Side-chain substitutions in a minibinder against a bacterial DUF1330 protein

A binder at this site on a bacterial DUF1330 domain-containing protein has to cover greasy side chains and exposed backbone while accommodating nearby charges of both signs. The surface is mostly helical, with strands and a loop alongside.

Target sequence: MPKGYLVGHFTLTDKARFMGEYGTKVVAILEECGGKVLVRGGPVAYREGETADIEVVVEFPDSEAAQQCLQSEAYRAIKAGRTDNSSGRLVIVDGV

Starting binder, 85 residues: GNFLDKFSKEELLYILKYVVKNYKEDDELFEKFMDQILSKEDYLEIAEEAVEWADEQGGNVTMNEVFEKEKELMIERAYEIIENR

All structures and outcomes here were computed, and none was confirmed by experiment. Each variant was made from the current lead, meaning the best design up to that point, and compared with it. Substitutions always refer to the binder.

1. F67M was set against the current lead, the starting design, and its predicted binding was far weaker. Binder F67, in helix 4, had rested on target M19, G23 and R40. The variant had no reliable docked structure. Methionine is also hydrophobic, so the loss suggested a need for the flat, rigid ring.

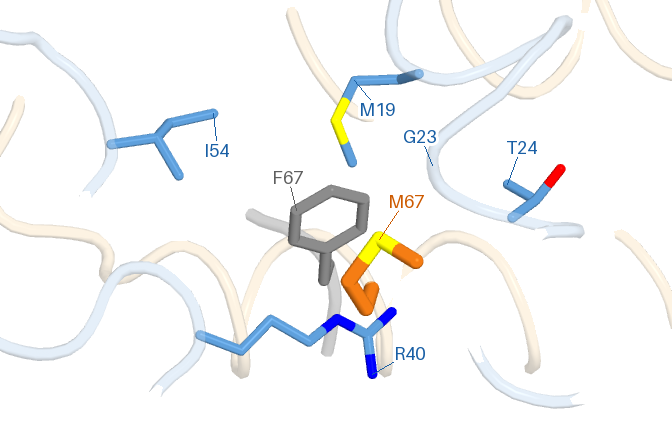
F67M near target M19, G23 and R40, with the old side chain gray, the new one orange and target residues blue, as in all close-ups. Throughout, dashed lines are the polar contacts of just the one model drawn; the text counts only contacts that most of the models share.

2. Versus the current lead, E28R with E48L was predicted to bind about equally well. In helix 2, arginine replaced a like-charge approach to target E32 with packing on target A28, E31 and E32, plus a backbone hydrogen bond to that E31. In helix 3, leucine touched target A16 as glutamate had. The attractive-looking contacts brought no net gain, and neither substitution was kept.

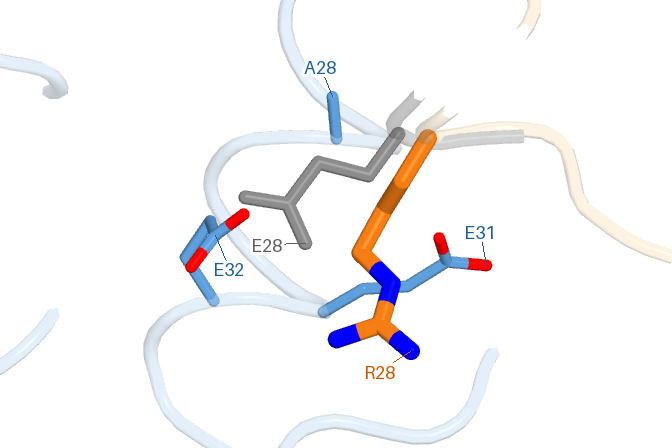
E28R beside target A28, E31 and E32.

3. Relative to the current lead, E31D with F67E was expected to bind far worse. Binder E31, in helix 2, had lain against target A28, but the variant could not be placed with confidence. Replacing the ring over target M19 with a carboxylate was the likelier cause, since F67M alone had been so costly.

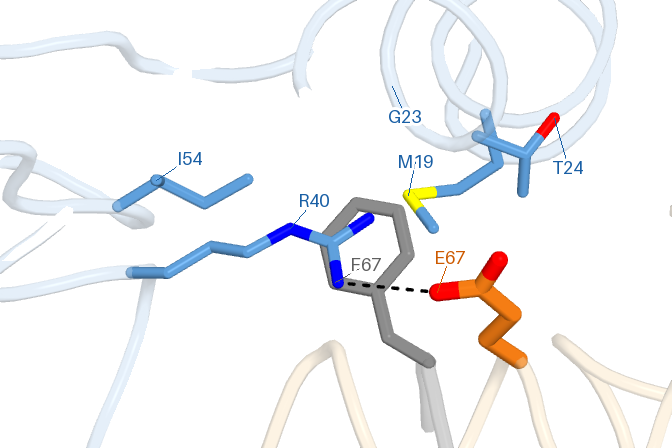
F67E among target M19, G23 and R40.

4. With A47W and E70H, the binder's modelled grip was far weaker. Binder A47, in helix 3, had sat against target A16, while binder E70, in helix 4, had packed on target M19 and T24 and hydrogen-bonded to the threonine. No trustworthy complex emerged. Crowding by tryptophan and loss of that bond were both plausible, but could not be separated.

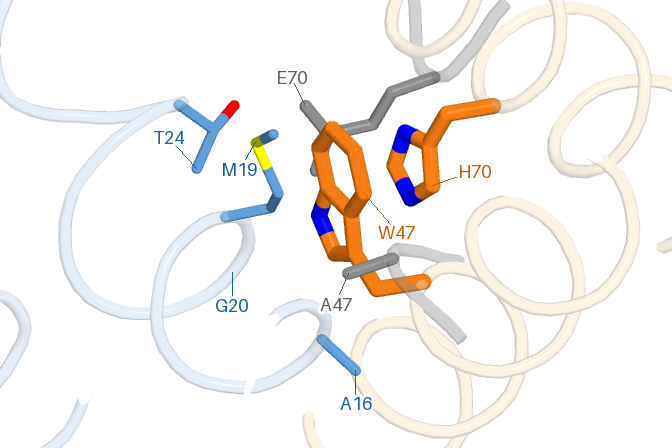
A47W and E70H with target A16, M19, G20 and T24.

5. N64K was compared with the current lead, and their predicted binding was indistinguishable. This helix 4 position kept its backbone-to-backbone hydrogen bond with target G41, and lysine added packing on target G41 and G42. A main-chain bond can survive a change of side chain, which probably explained the tolerance. The lead kept its asparagine.

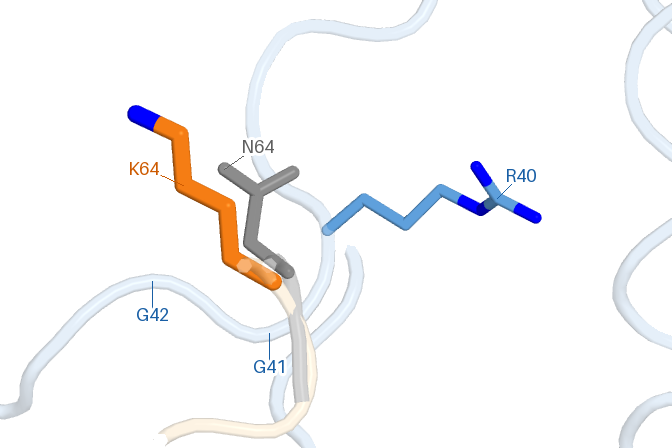
N64K alongside target R40, G41 and G42.

6. Versus the current lead, A47K was predicted to bind worse. Alanine's methyl group had fitted against target A16, whereas lysine left the binding geometry uncertain. This single substitution suggested that there was little room for a long, charged side chain where the helices met.

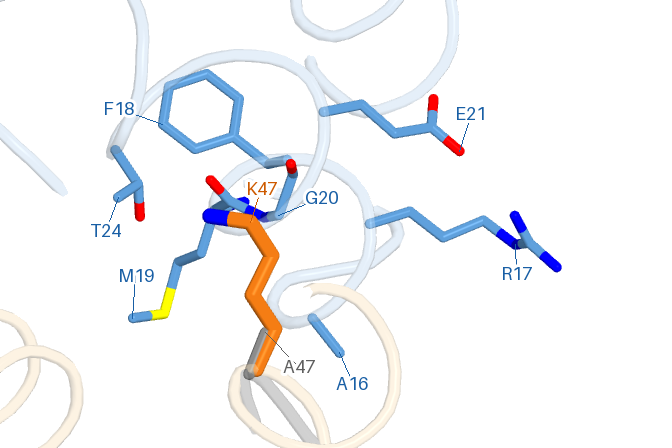
A47K laid onto the earlier design's pose, near target A16, R17, M19 and G20.

7. Relative to the current lead, E31S with A47G was expected to bind worse. Serine only grazed target T24 and A28, and glycine hardly reached target A16. A few contacts appeared elsewhere, but binder M63 lost target M19 and binder F67 lost target G23. Trimming both side chains apparently loosened the fit, although glycine might also have destabilized helix 3.

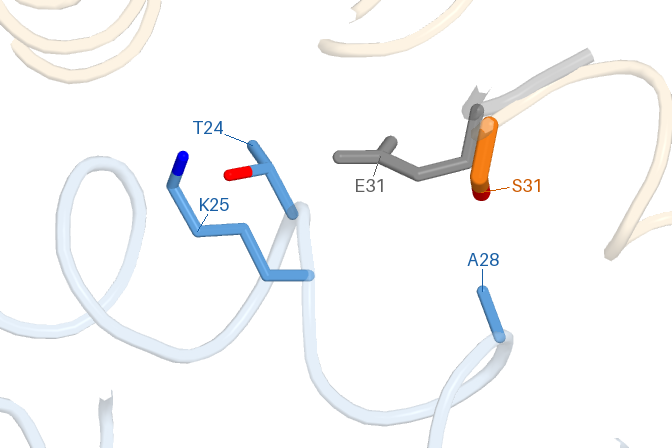
E31S near target T24, K25 and A28.

8. With L44K, the binder gripped the target less well in the prediction. Leucine in helix 3 had packed on target R17, but lysine found no lasting contact, and binder E48 lost touch with target A16. An arginine offers a hydrocarbon stem for leucine to lean on, while its charged tip would be expected to repel lysine.

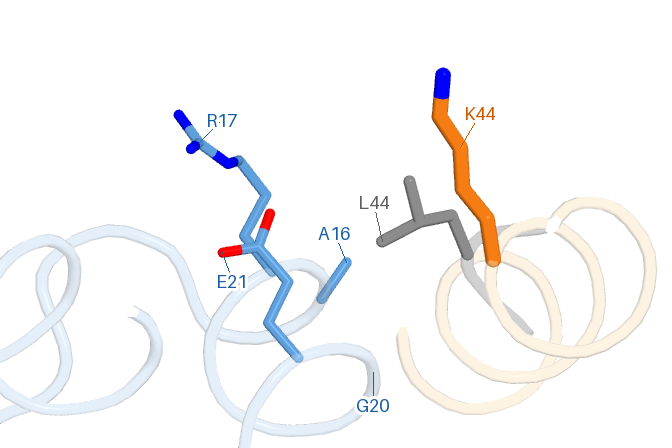
L44K near target A16, R17, G20 and E21.

9. The E31Q and A47I variant was set against the current lead, and its computed binding was far inferior. The original residues had touched target A28 and A16, respectively, and no dependable placement was found for their replacements. Branched isoleucine fitted the suspicion that position 47 was cramped, though this pair did not isolate it.

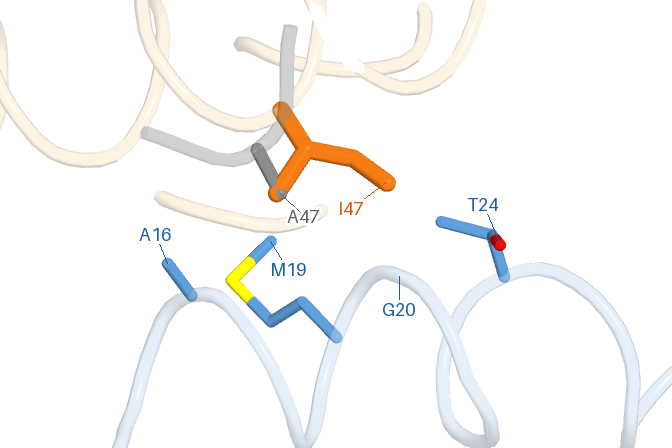
A47I with target A16, M19, G20 and T24.

10. Versus the current lead, E28R with A47R was predicted to bind far worse. Binder E28 had been near target E32 and binder A47 against target A16, but the new arrangement was unresolved. E28R had been tolerated in variant 2, so suspicion fell on arginine at 47, long and positive like the earlier lysine.

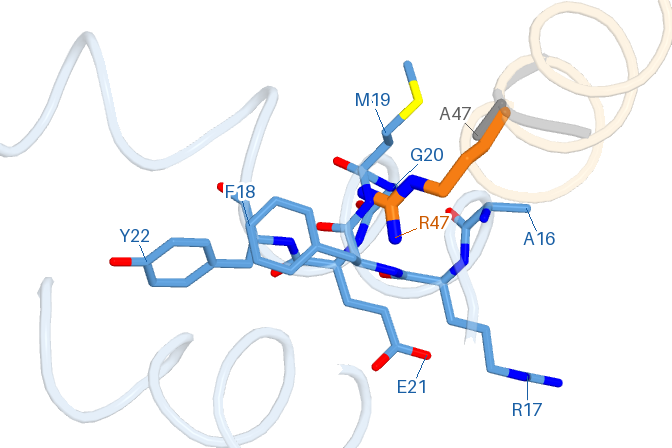
A47R superimposed on the earlier design's pose, near target A16, R17, M19 and G20.

11. Relative to the current lead, D27E with E31D was expected to bind better. In helix 2, the lengthened residue 27 remained close to the like charge of target E31. The shortened residue 31 still packed on target A28 and now also approached that same target glutamate. These contacts did not explain the gain. Both substitutions were carried forward into the new lead.

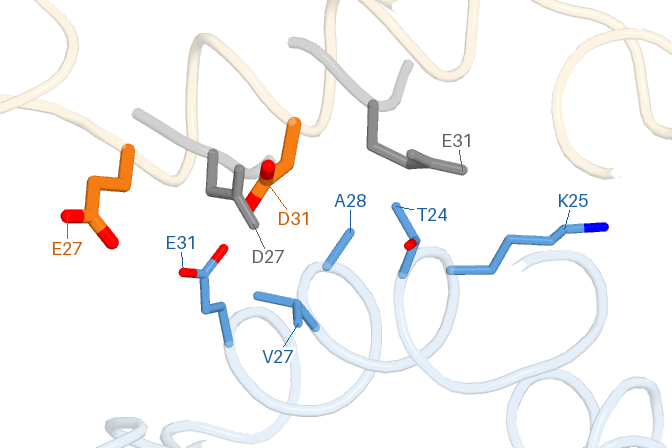
D27E and E31D facing target V27, A28 and E31.

12. With E28I and K40D, the binder's predicted grip improved. Isoleucine kept the packing that binder E28 had made on target E31 in the lead, without bringing a negative charge near target E32. In helix 3, binder K40 had merely brushed target K25, whereas aspartate formed a salt bridge with it. Both changes made electrostatic sense, so neither could take sole credit. This variant became the current lead.

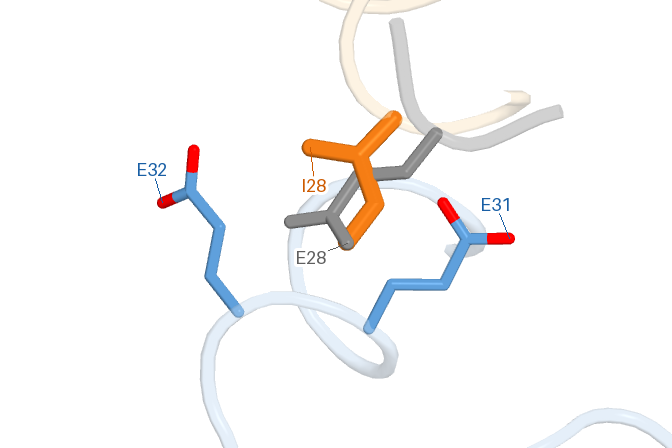
E28I beside target E31 and E32.

13. The I28D and E70F variant was compared with the current lead, and its modelled binding was far weaker. Aspartate gave up the packing on target E31 and put an acid back near target E32. Phenylalanine still touched target M19 and T24 but could not hydrogen-bond to the threonine. Binder F67 gained contacts, while binder M63 lost target M19 and binder M74 lost target T24. Either substitution could have contributed.

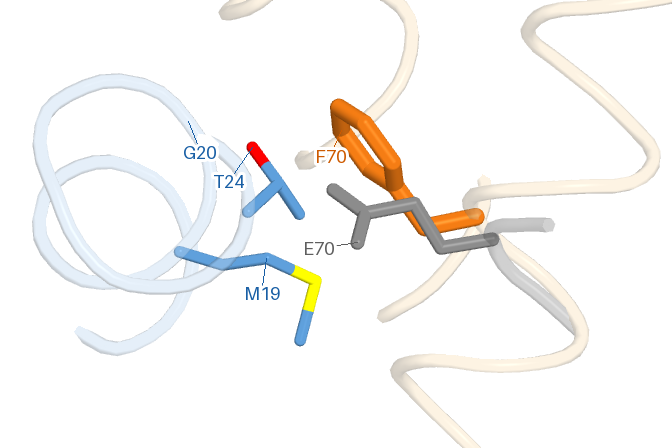
E70F against target M19, G20 and T24.

14. Versus the current lead, I28V with L44T was predicted to bind worse. Valine preserved the contact with target E31, but threonine failed to maintain leucine's contact with target R17. Together with L44K, this pointed toward a need for hydrophobic reach at position 44, though a cost from valine was not excluded.

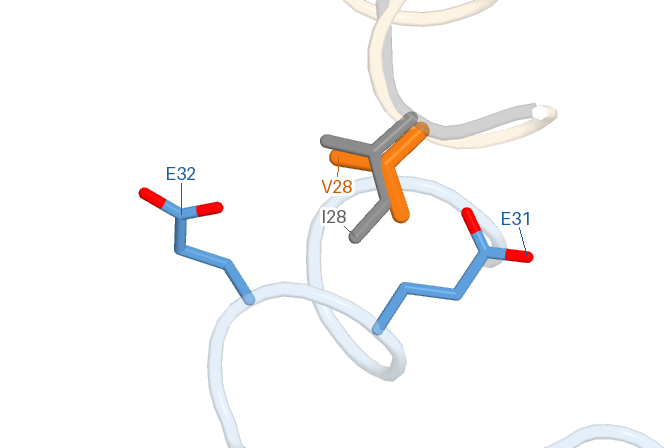
I28V next to target E31 and E32.

15. Relative to the current lead, I28V with Y43K was expected to bind far worse. Here valine touched target A28 and E32 as well as E31. Binder Y43, in helix 3, had covered target G20, T24 and K25, which lysine only skimmed. Binder A47 also lost target M19, and binder E70 lost its hydrogen bond to target T24. Exchanging a broad ring for a positive charge beside target K25 seemed the likelier problem.

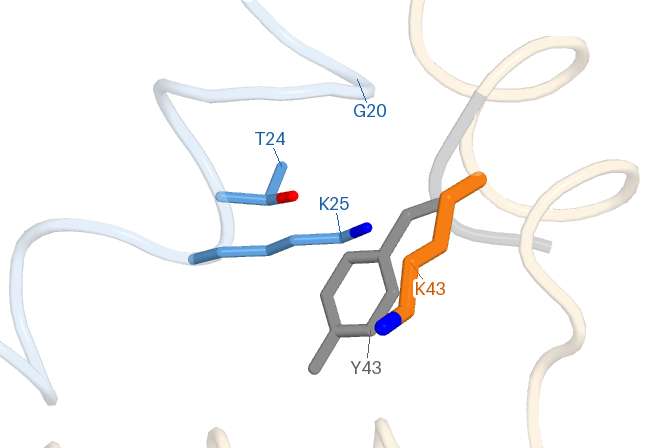
Y43K near target G20, T24 and K25.

16. With D31Q, the binder gripped the target better in the prediction. Glutamine retained the packing on target A28 and removed the like-charge pairing with target E31, while binder I28 gained contacts with target A28 and E32. A neutral amide plausibly suited this acidic edge. The result also suggested that A47I had caused the loss in variant 9. D31Q was carried forward.

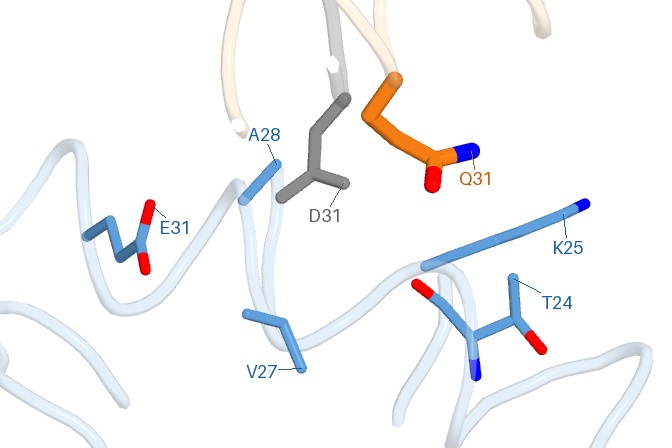
D31Q facing target T24, A28 and E31.

17. The F67W and E70R variant was set against the current lead, and its predicted binding was far inferior. Tryptophan touched the same target residues as phenylalanine: M19, G23 and R40. Arginine kept the packing on target M19 and T24 and even a hydrogen bond to T24, but brought positive charge near target R40. Binder M74 lost target T24. Repulsion, extra bulk or both could have been responsible.

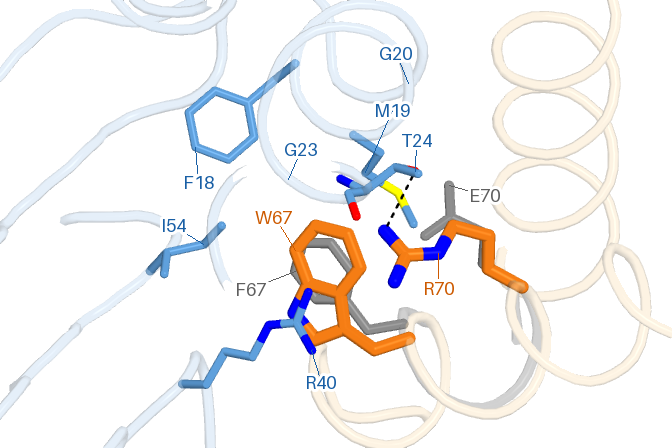
F67W and E70R among target M19, G23, T24 and R40.

18. Versus the current lead, E70Y was predicted to bind far worse. Tyrosine packed on target M19 and T24 without glutamate's hydrogen bond, and binder M74 again lost target T24. Since the arginine variant had fared badly despite keeping a bond, glutamate's size and negative charge probably mattered too.

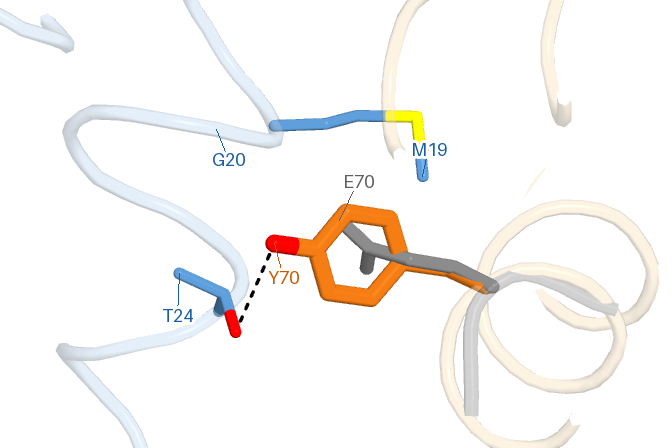
E70Y beside target M19, G20 and T24.

The best design was variant 16, carrying D27E, E28I, E31Q and K40D relative to the start. Its interface was modelled with confidence, and its predicted binding was far better than the starting design's.

Final sequence: GNFLDKFSKEELLYILKYVVKNYKEDEILFQKFMDQILSDEDYLEIAEEAVEWADEQGGNVTMNEVFEKEKELMIERAYEIIENR

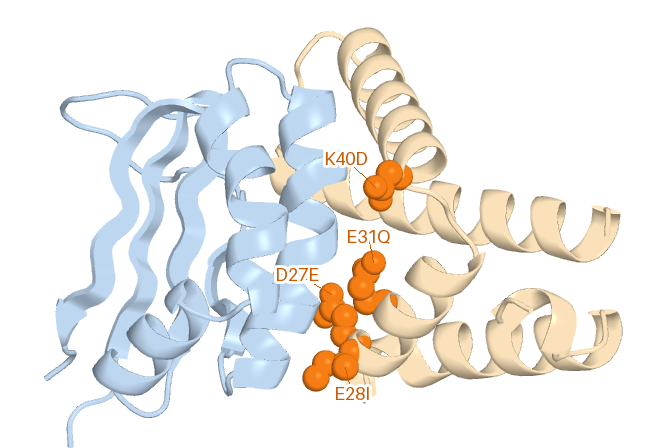
The whole final complex, with the target pale blue, the binder pale orange and side chains that differ from the start as orange spheres.

For this target, the predictions favored preserving the packing around its M19 and T24. In binder helix 4, that meant phenylalanine at 67 and glutamate at 70, hydrogen-bonded to target T24. Binder M63, V66 and M74 added hydrophobic contacts but were never varied. The backbones of binder residues 63 and 64 bonded to target G41, and either asparagine or lysine was tolerated at 64.

In binder helix 3, the predictions favored tyrosine at 43 over target G20 and K25, leucine at 44 against target R17, and alanine at 47 against target A16. Every variant that enlarged or removed that methyl group fared worse.

The predicted gains came at the charged margin. The favored combination had an acid at binder 40 facing target K25, with isoleucine at 28 and neutral glutamine at 31 near the target's E31 and E32. Binder E27 remained beside an acid, so some like-charge proximity was tolerated. The changes to avoid, on these predictions, were positive side chains at binder 43, 44, 47 or 70, rings at 70, and loss of the phenylalanine at 67.